The target is an HPt (histidine-containing phosphotransfer) domain-containing protein from Ruminobacter, possibly just one domain of it: MITDIVNIKYVNEFVSIAGKGPICEGIDMFLNSVEDYLGNCMSYFNKNGFEEAGKELHKIKGAASSIGLTRVSSKAKEIELELLKERDSYALNSRIIELREDILADTKELRNFVMTLSGM

The starting binder is a nanobody, numbered sequentially along its chain: EVQLVESGGGLVEAGGSLRLSCVASGLTSSNIVLAWFRQVPGQEREFVSHIRWKDGSTYYADSVKGRFTISRDNAKNAMYLQMNELKPDDTAVYYCAAFEYRFDGAVLSLKLLFWGQGTQVTVSS

Structure prediction before any mutation:
């Protein structure tokens, strides 16, 4: 279950090289940015800026991947691809709500996992 | 340009001690981690220990925890690995490495800057 949420191998390797600090800073920076990315995505979509909306999801995908958030990164990619095919505003809003909920839950899981890493 | 020079390797009896040194030059960022890795021929490089340059925090592989101590001397731009209670299984080439972590927006990355040339440690039974 956690292996679907967090890239365990990646996080272990990163922490063994650089410690817990940079990952924890990355979680904080991601959380501080995510509302802007999601808000921008919906704003662009509602103005028929579908490429621009996709770019906001691409930012979420990249940032999430960089700290090992596998599920979040995959869902952001899925929604990015869906924007190329489906332009239903209700469907996108529902997916954005779901993604936001996963971001909050999965960053908690990642932080808890990182805090359990001691000694190598 | 970052460069690292290791020294202090040698032959030692099991139970003995050695101190490795790594002298760094060209470090221009506070987001640097200096690390020790080791490698036995035919195997992948294995993490041993690191020290985060920003705050001096340290980290150890389970296999060496309690026996090895990493430290730094900021005045000399050097880090050290004090290796006590050495075992034949500690025989390897020890490498000093420098990594830089960066944020580009919310994207975190870790970049290898330099691998040292290595210094041989041989622990006889």
């Amino acid at each position: 279950m956690i292996t679907d949420i967090v890239n365990i191998k990646y996080v272990n390797e990163f922490v063994s090289i650089a410690g817990k600090g940079p990952i924890c800073e990355g979680i904080d920076m991601f959380l501080n940015s995510v509302e802007d990315y999601l808000g921008n995505c919906m704003s662009y979509f509602n103005k028929n800026g579908f490429e621009e909306a996709g770019k906001e999801l691409h930012k979420i995908k990249g940032a999430a991947s960089s700290i090992g958030l596998t599920r979040v990164s995959s869902k952001a990619k899925e929604i990015e691809l869906e924007l190329l095919k489906e332009r239903d505003s209700y469907a996108l809003n529902s997916r954005i709500i779901e993604l936001r909920e996963d971001i909050l839950a999965d960053t908690k899981e990642l932080r808890n996992f990182v805090m359990t890493l001691s000694g190598m | 340009e970052v460069q690292l020079v290791e020294s202090g390797g040698g032959l030692v009896e099991a139970g003995g001690s050695l101190r490795l040194s790594c002298v760094a030059s060209g470090l221009t960022s506070s987001n640097i981690v200096l690390a020790w890795f080791r490698q036995v021929p035919g195997q992948e490089r294995e993490f041993v220990s690191h020290i985060r340059w920003k705050d001096g925090s340290t980290y150890y592989a389970d296999s060496v925890k309690g026996r090895f101590t990493i430290s730094r001397d900021n005045a000399k731009n050097a880090m050290y690995l004090q290796m006590n209670e050495l075992k034949p299984d500690d025989t390897a080439v020890y490498y000093c490495a420098a990594f830089e972590y960066r944020f580009d927006g919310a994207v975190l990355s870790l970049k290898l800057l330099f691998w040292g040339q290595g210094t041989q440690v041989t622990v006889s039974s």

The site is mostly helical, running along target residues Phe14 to Met29 and taking in Ala63, Ser66, Ile67 and the C-terminal tail. Much of it is nonpolar, with an acidic group at Glu25. The binder approaches with all three CDR loops and part of its framework.

All structures and binding effects here come from computation, not measurement. Each round modifies the best design so far, called the incumbent.

## Round 1

Once Phe103→Tyr/Ala106→Tyr is made, the predicted interaction with the target is severely undermined. In CDR3, Phe103 lies against target Glu25, Gly26 and Met29, while Ala106 only grazes the surface around Met29, Ser33 and Tyr37. The variant cannot be placed reliably. Both substitutions add bulk, so crowding is plausible, but neither is tested alone here.

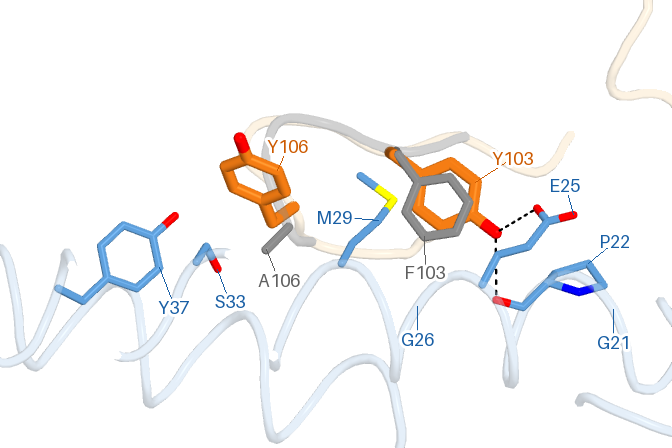
Phe103→Tyr/Ala106→Tyr near target Glu25, Met29 and Tyr37, with old side chains gray, new ones orange and target residues blue. Throughout, dashed lines are the polar contacts of just the one model drawn; the text counts only contacts that most of the models share.

## Round 2

In the Phe103→Leu variant, the binder's predicted hold is weaker. Leucine still meets target Glu25 and Gly26 but loses Met29, which binder Ala106 now touches. Binder Arg52 also loses its salt bridge to Glu25, and Leu110 its contact with target Ala18. A flat ring probably covers this helix face better than a branched chain.

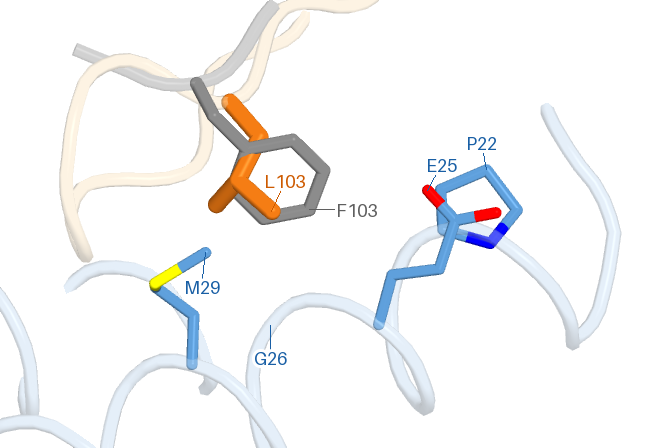
Phe103→Leu beside target Glu25, Gly26 and Met29.

## Round 3

With Tyr59→Phe/Leu108→Phe, predicted affinity falls sharply. Tyr59 in CDR2 rests on target Ser16, Gly119 and Met120. Leu108 in CDR3 nestles among target Phe14, Pro22, Ile23 and Ile67, its backbone hydrogen-bonded to Ser66. No trustworthy complex emerges. A rigid ring may not fit the leucine's niche, though the paired change leaves the cause open.

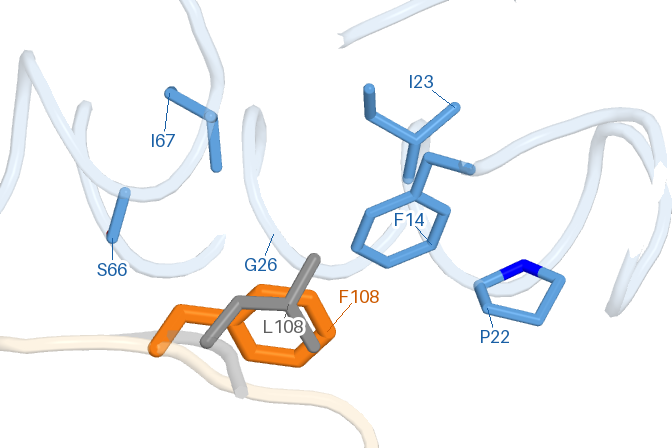
Leu108→Phe among target Phe14, Pro22, Ile23 and Ile67.

## Round 4

Phe99→Ile leaves the predicted hold tighter than the incumbent's. Both side chains at this CDR3 position touch target Ile17. The gains appear in CDR2, where Arg52 reaches target Gly21 and Lys54 forms a salt bridge with Glu25. The smaller residue may let the binder settle differently. This variant becomes the incumbent.

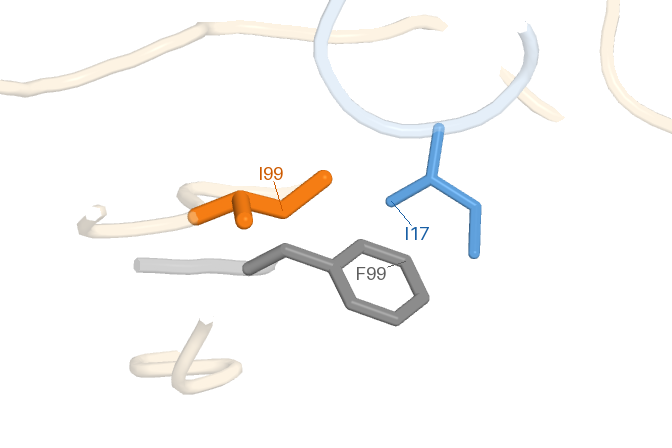
Phe99→Ile next to target Ile17.

## Round 5

Versus the incumbent, Val33→Trp/His50→Ile is predicted to bind far worse. Val33 in CDR1 and His50 in CDR2 both touch target Ala18, and His50 also contacts Gly19 and hydrogen-bonds to its backbone. The variant has no dependable binding position. Tryptophan may be too large, and isoleucine cannot make the histidine's bond, so either could be responsible.

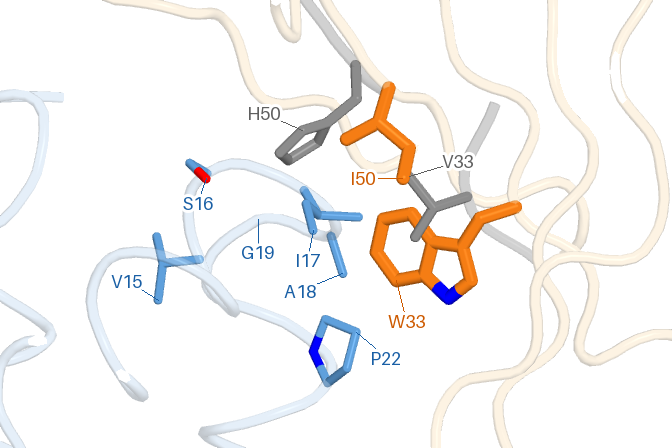
Val33→Trp/His50→Ile near target Ile17, Ala18 and Gly19.

## Round 6

Once Arg52→Leu/Tyr59→Phe is made, the modelled interaction is strengthened. Arg52 had touched target Gly21 and Pro22, with a hydrogen bond to the Gly21 backbone and a salt bridge to Glu25, whereas leucine merely brushes Gly21. Phe59 keeps target Val15 and Ser118 and trades Ser16 for Gly19, Lys20 and Gly119. Binder Phe37 gains target Ile17, and Tyr101 gains contact with Glu25.

Broader packing appears to outweigh the lost polar bonds, which on an exposed surface compete with water. Neither substitution can take sole credit, and both are carried forward.

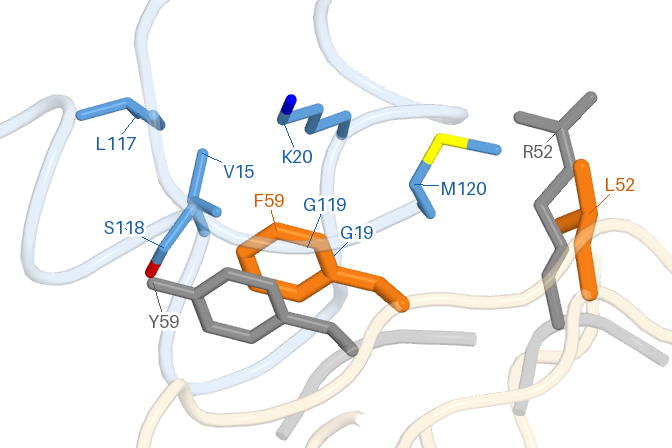
Arg52→Leu/Tyr59→Phe with target Val15, Gly19, Lys20 and Ser118.

## Round 7

In the Phe103→Tyr variant, the computed hold is much weaker. Tyrosine hydrogen-bonds to target Glu25 and the Pro22 backbone and keeps Met29, but leaves Gly26. Binder Tyr101 loses its own hydrogen bond to Glu25, and Phe37 and His50 lose target Ile17. Accommodating the hydroxyl seems to cost more elsewhere than its new bonds return.

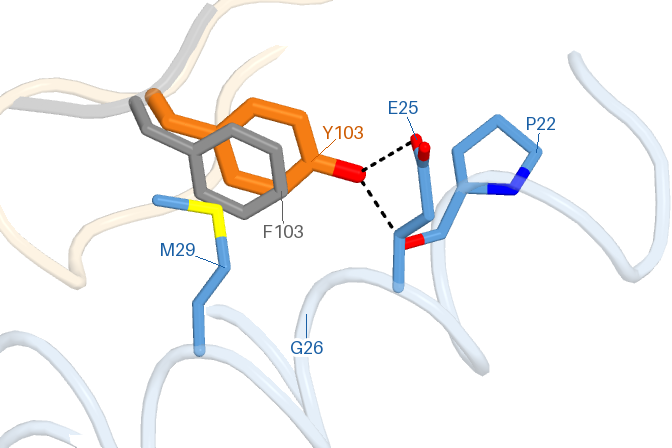
Phe103→Tyr beside target Pro22, Glu25 and Met29.

## Round 8

The binder is next modified through Phe59→Arg/Ile99→Leu, and its predicted affinity drops steeply. Leu99 still touches target Ile17, but Arg59 exchanges the ring's broad footprint for Ser16 alone. Binder Phe37 loses target Ile17, His50 loses Gly19, and Asp62 loses a hydrogen bond to Ser118. A positive charge may be unwelcome near target Lys20, although Leu99 could also contribute.

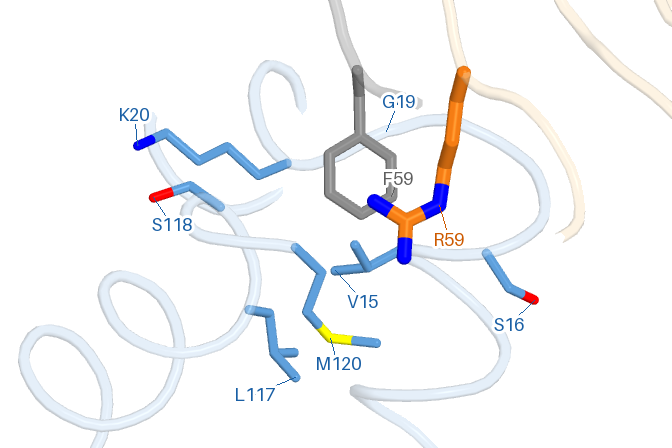
Phe59→Arg near target Ser16, Lys20 and Ser118.

## Round 9

Tyr101→Trp/Ala106→Arg leaves the predicted hold far looser. In CDR3, tryptophan keeps target Pro22 but loses the tyrosine's contact and hydrogen bond with Glu25. Arg106 reaches target Met29 and Ser33, and binder Phe59 and Val107 gain Met120 and Ser66. However, binder Phe37, Phe47 and His50 lose Ile17, Ser16 and Gly19, respectively. The larger side chains may tilt the binder off that stretch of the target.

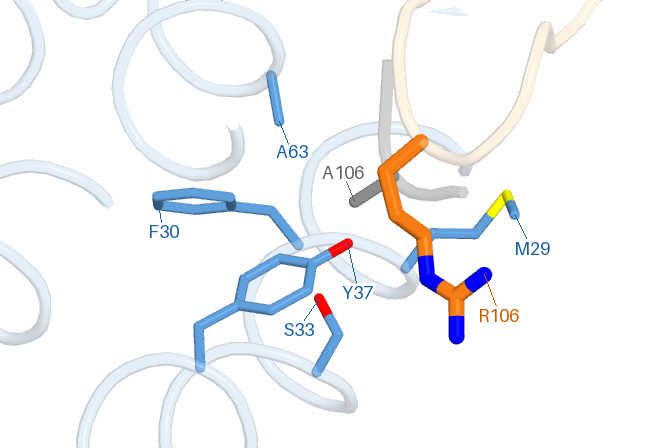
Ala106→Arg near target Met29, Ser33 and Tyr37.

## Round 10

Versus the current incumbent, Phe103→Leu is expected to bind worse. This time leucine keeps target Glu25 and Met29 but misses Gly26. Binder Leu108 gains target Pro22, while Phe37 and His50 lose Ile17 and Val107 loses Gly62. As in round 2, leucine covers only part of the ring's patch, suggesting that shape matters as well as hydrophobicity.

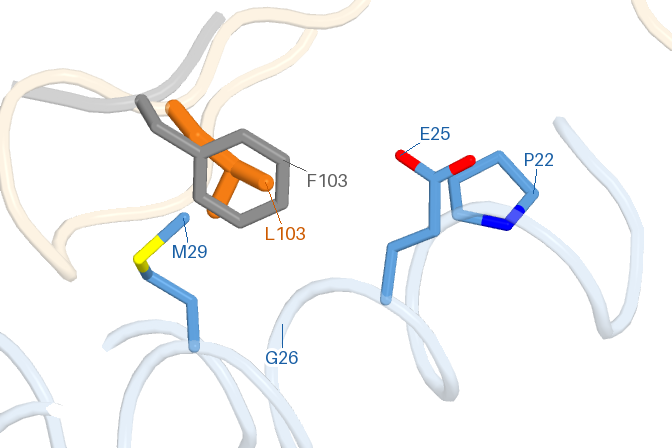
Phe103→Leu with target Pro22, Glu25, Gly26 and Met29.

## Round 11

Once Tyr101→His is made, the predicted interaction is greatly weakened. Histidine retains target Pro22 but neither touches nor hydrogen-bonds to Glu25. This lone substitution shows that the position matters, probably because the smaller, more polar ring lacks both tyrosine's reach and its nonpolar surface.

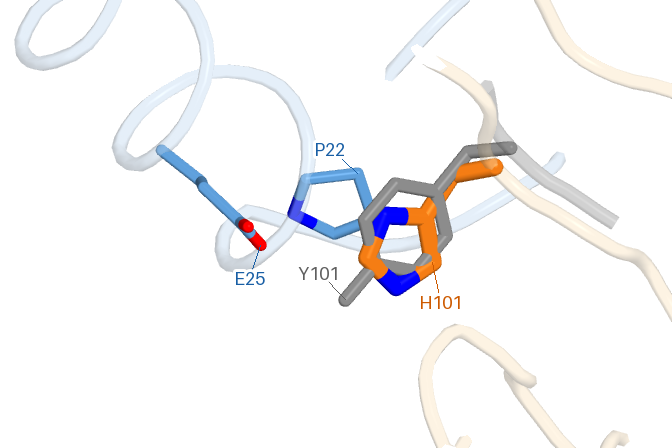
Tyr101→His beside target Pro22 and Glu25.

## Round 12

In the Phe59→Tyr/Tyr101→Phe variant, the modelled hold is weaker. Tyr59 keeps target Lys20 and Gly119, trades Val15, Gly19 and Ser118 for Gly21 and Met120, and hydrogen-bonds to the Gly21 backbone. Phe101 keeps Pro22 but loses Glu25. That loss is shared by every replacement tried at binder position 101, which points to the tyrosine hydroxyl, though the change at 59 confounds this round.

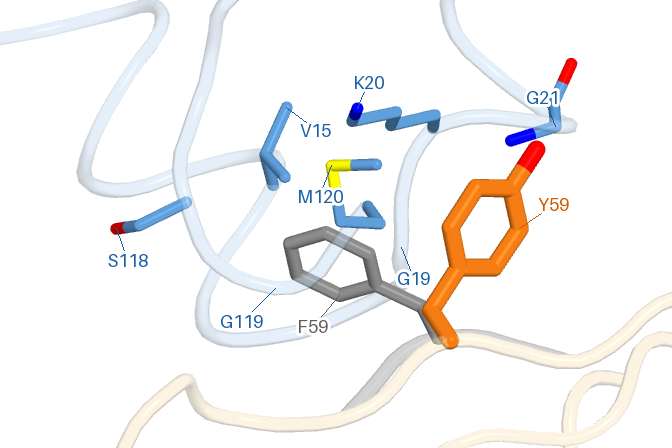
Phe59→Tyr near target Lys20, Gly21, Gly119 and Met120.

## Round 13

With Phe103→Leu/Leu108→Phe, computed affinity falls heavily. The substitutions alter the residue covering target Glu25, Gly26 and Met29 and the one lodged against Phe14, Ile23 and Ile67, and the complex can no longer be modelled with confidence. Phe103→Leu alone is less damaging, so the ring at 108 probably adds a problem of its own.

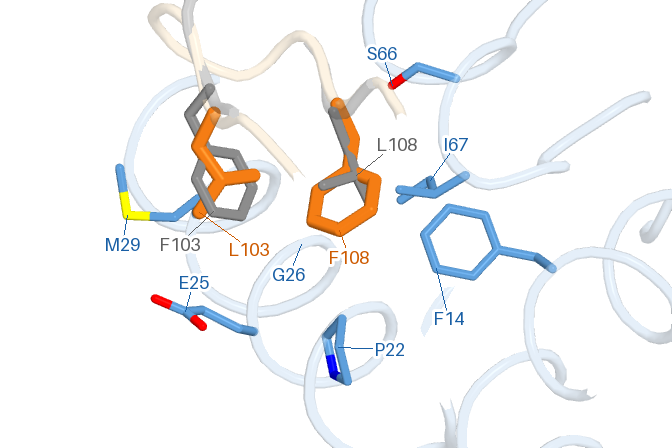
Phe103→Leu/Leu108→Phe near target Phe14, Glu25, Met29 and Ile67.

## Round 14

Leu112→Pro/Leu113→Ile leaves the predicted hold tighter. Neither CDR3 leucine has a persistent target contact, nor does the new proline, and Ile113 only skims target Ile17. Binder Leu108 gains target Pro22, but the contacts explain little. Proline and a β-branched residue both restrict backbone motion, so they may steady the loop. The pair joins the incumbent.

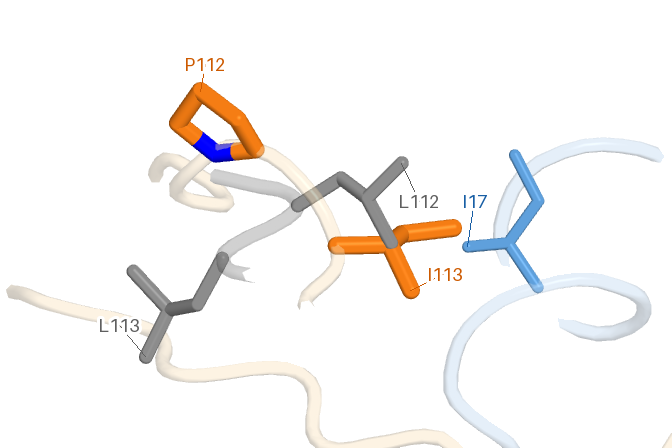
Leu112→Pro/Leu113→Ile with target Ile17.

## Round 15

Versus the incumbent, His50→Tyr/Ile99→Tyr is predicted to bind much worse. His50 spans target Ser16 through Gly19 and hydrogen-bonds to the Ile17 backbone, while Tyr50 touches only Gly19. Tyr99, replacing a residue that just grazed Ile17 and Ala18, now contacts Ile17 and takes over that bond. Binder Phe59 gains target Met120 and Val33 loses Pro22. The larger rings may prevent the close fit that histidine allows.

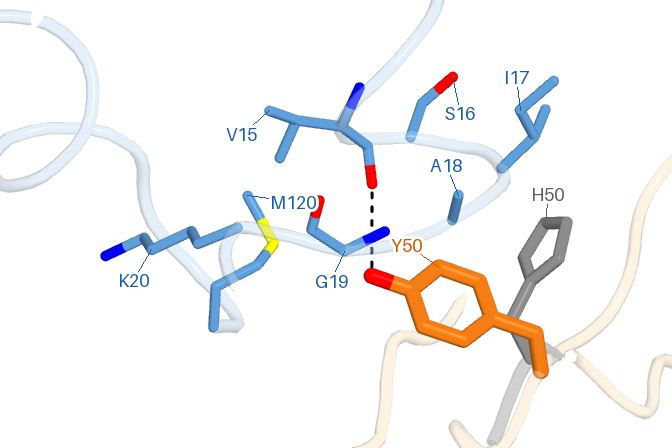
His50→Tyr near target Ser16, Ile17, Ala18 and Gly19, with the old binder laid onto the new pose.

## Round 16

Once Ile99→Tyr/Leu108→Gln is made, the predicted interaction is badly undermined. No reliable arrangement is found for the two proteins. Glutamine would put a polar amide among target Phe14, Pro22, Ile23 and Ile67, a poor exchange for water. Tyrosine also adds bulk near target Ile17, so the effects cannot be separated.

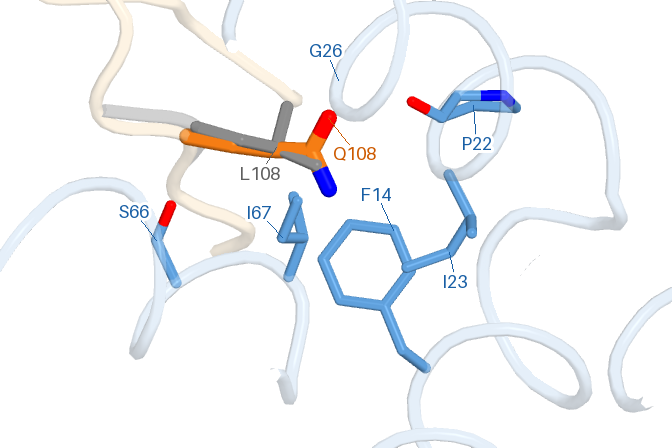
Ile99→Tyr's partner substitution, Leu108→Gln, among target Phe14, Ile23 and Ile67.

## Round 17

In the Gly105→Asn/Leu108→Pro variant, the expected hold is far weaker, and the binder's placement is uncertain. Gly105 in CDR3 lightly touches target Met29 and Tyr37, and may permit a turn that asparagine makes less easily. Proline lacks both leucine's reach into the nonpolar niche and a backbone NH, which may matter for the bond to target Ser66. Either change could distort the loop.

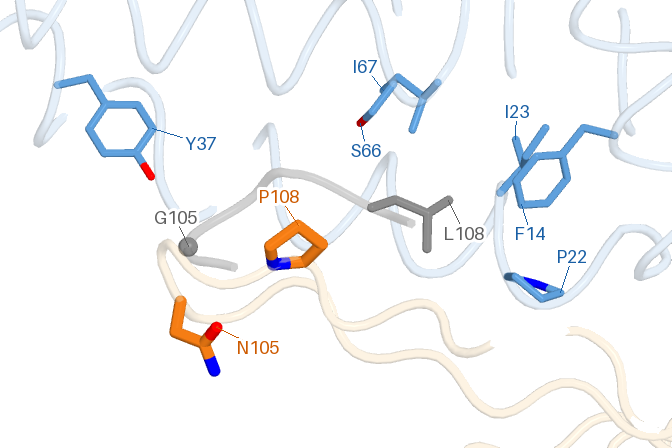
Gly105→Asn/Leu108→Pro near target Phe14, Tyr37, Ser66 and Ile67, with the variant laid onto the earlier design's pose.

## The resulting design

The best design is the incumbent from round 14, carrying Arg52→Leu/Tyr59→Phe/Phe99→Ile/Leu112→Pro/Leu113→Ile. It is predicted to bind far better than the starting nanobody, with a confidently modelled interface.

Its sequence is: EVQLVESGGGLVEAGGSLRLSCVASGLTSSNIVLAWFRQVPGQEREFVSHILWKDGSTFYADSVKGRFTISRDNAKNAMYLQMNELKPDDTAVYYCAAIEYRFDGAVLSLKPIFWGQGTQVTVSS

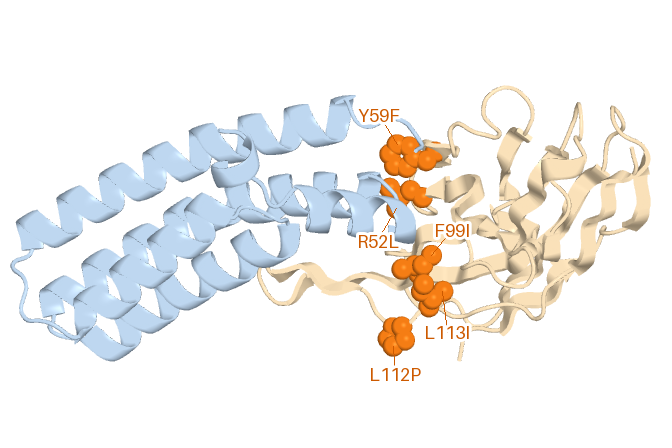
The whole final complex, with the target pale blue, the binder pale orange and side chains that differ from the start as orange spheres.

## What this target wants

The predictions favor a closely fitted, mostly nonpolar CDR3. Leu108 sits among target Phe14, Pro22, Ile23 and Ile67 with its backbone bonded to Ser66, flanked by Val107 on Gly62 and Ala63 and Leu110 on Phe14, Ile17 and Ala18. Every variant replacing Leu108 loses a reliable pose, though each carries a second substitution. The clearest preferences come from single substitutions: phenylalanine at 103 over target Gly26 and Met29, tyrosine at 101 to bridge Pro22 and Glu25, and isoleucine over phenylalanine at 99.

Around target Ser16 to Lys20, the favored design keeps compact Val33 and His50, the latter bonded to the target backbone, with aromatic support from Phe37, Phe47 and Phe59. Binder Lys54 pairs with target Glu25 and Asp62 bonds to Ser118, while the Arg52 salt bridge proves dispensable. Pro112 and Ile113 together are favored despite making almost no contact.

The models argue against a hydroxyl or a smaller side chain at 103 and against histidine at 101. With the weaker evidence of paired changes, they also disfavor bulk at 33, 50 and 106, arginine at 59, and aromatic, polar or proline replacements at 108. A new hydrogen bond is no guarantee of better predicted binding when the packing around it is lost.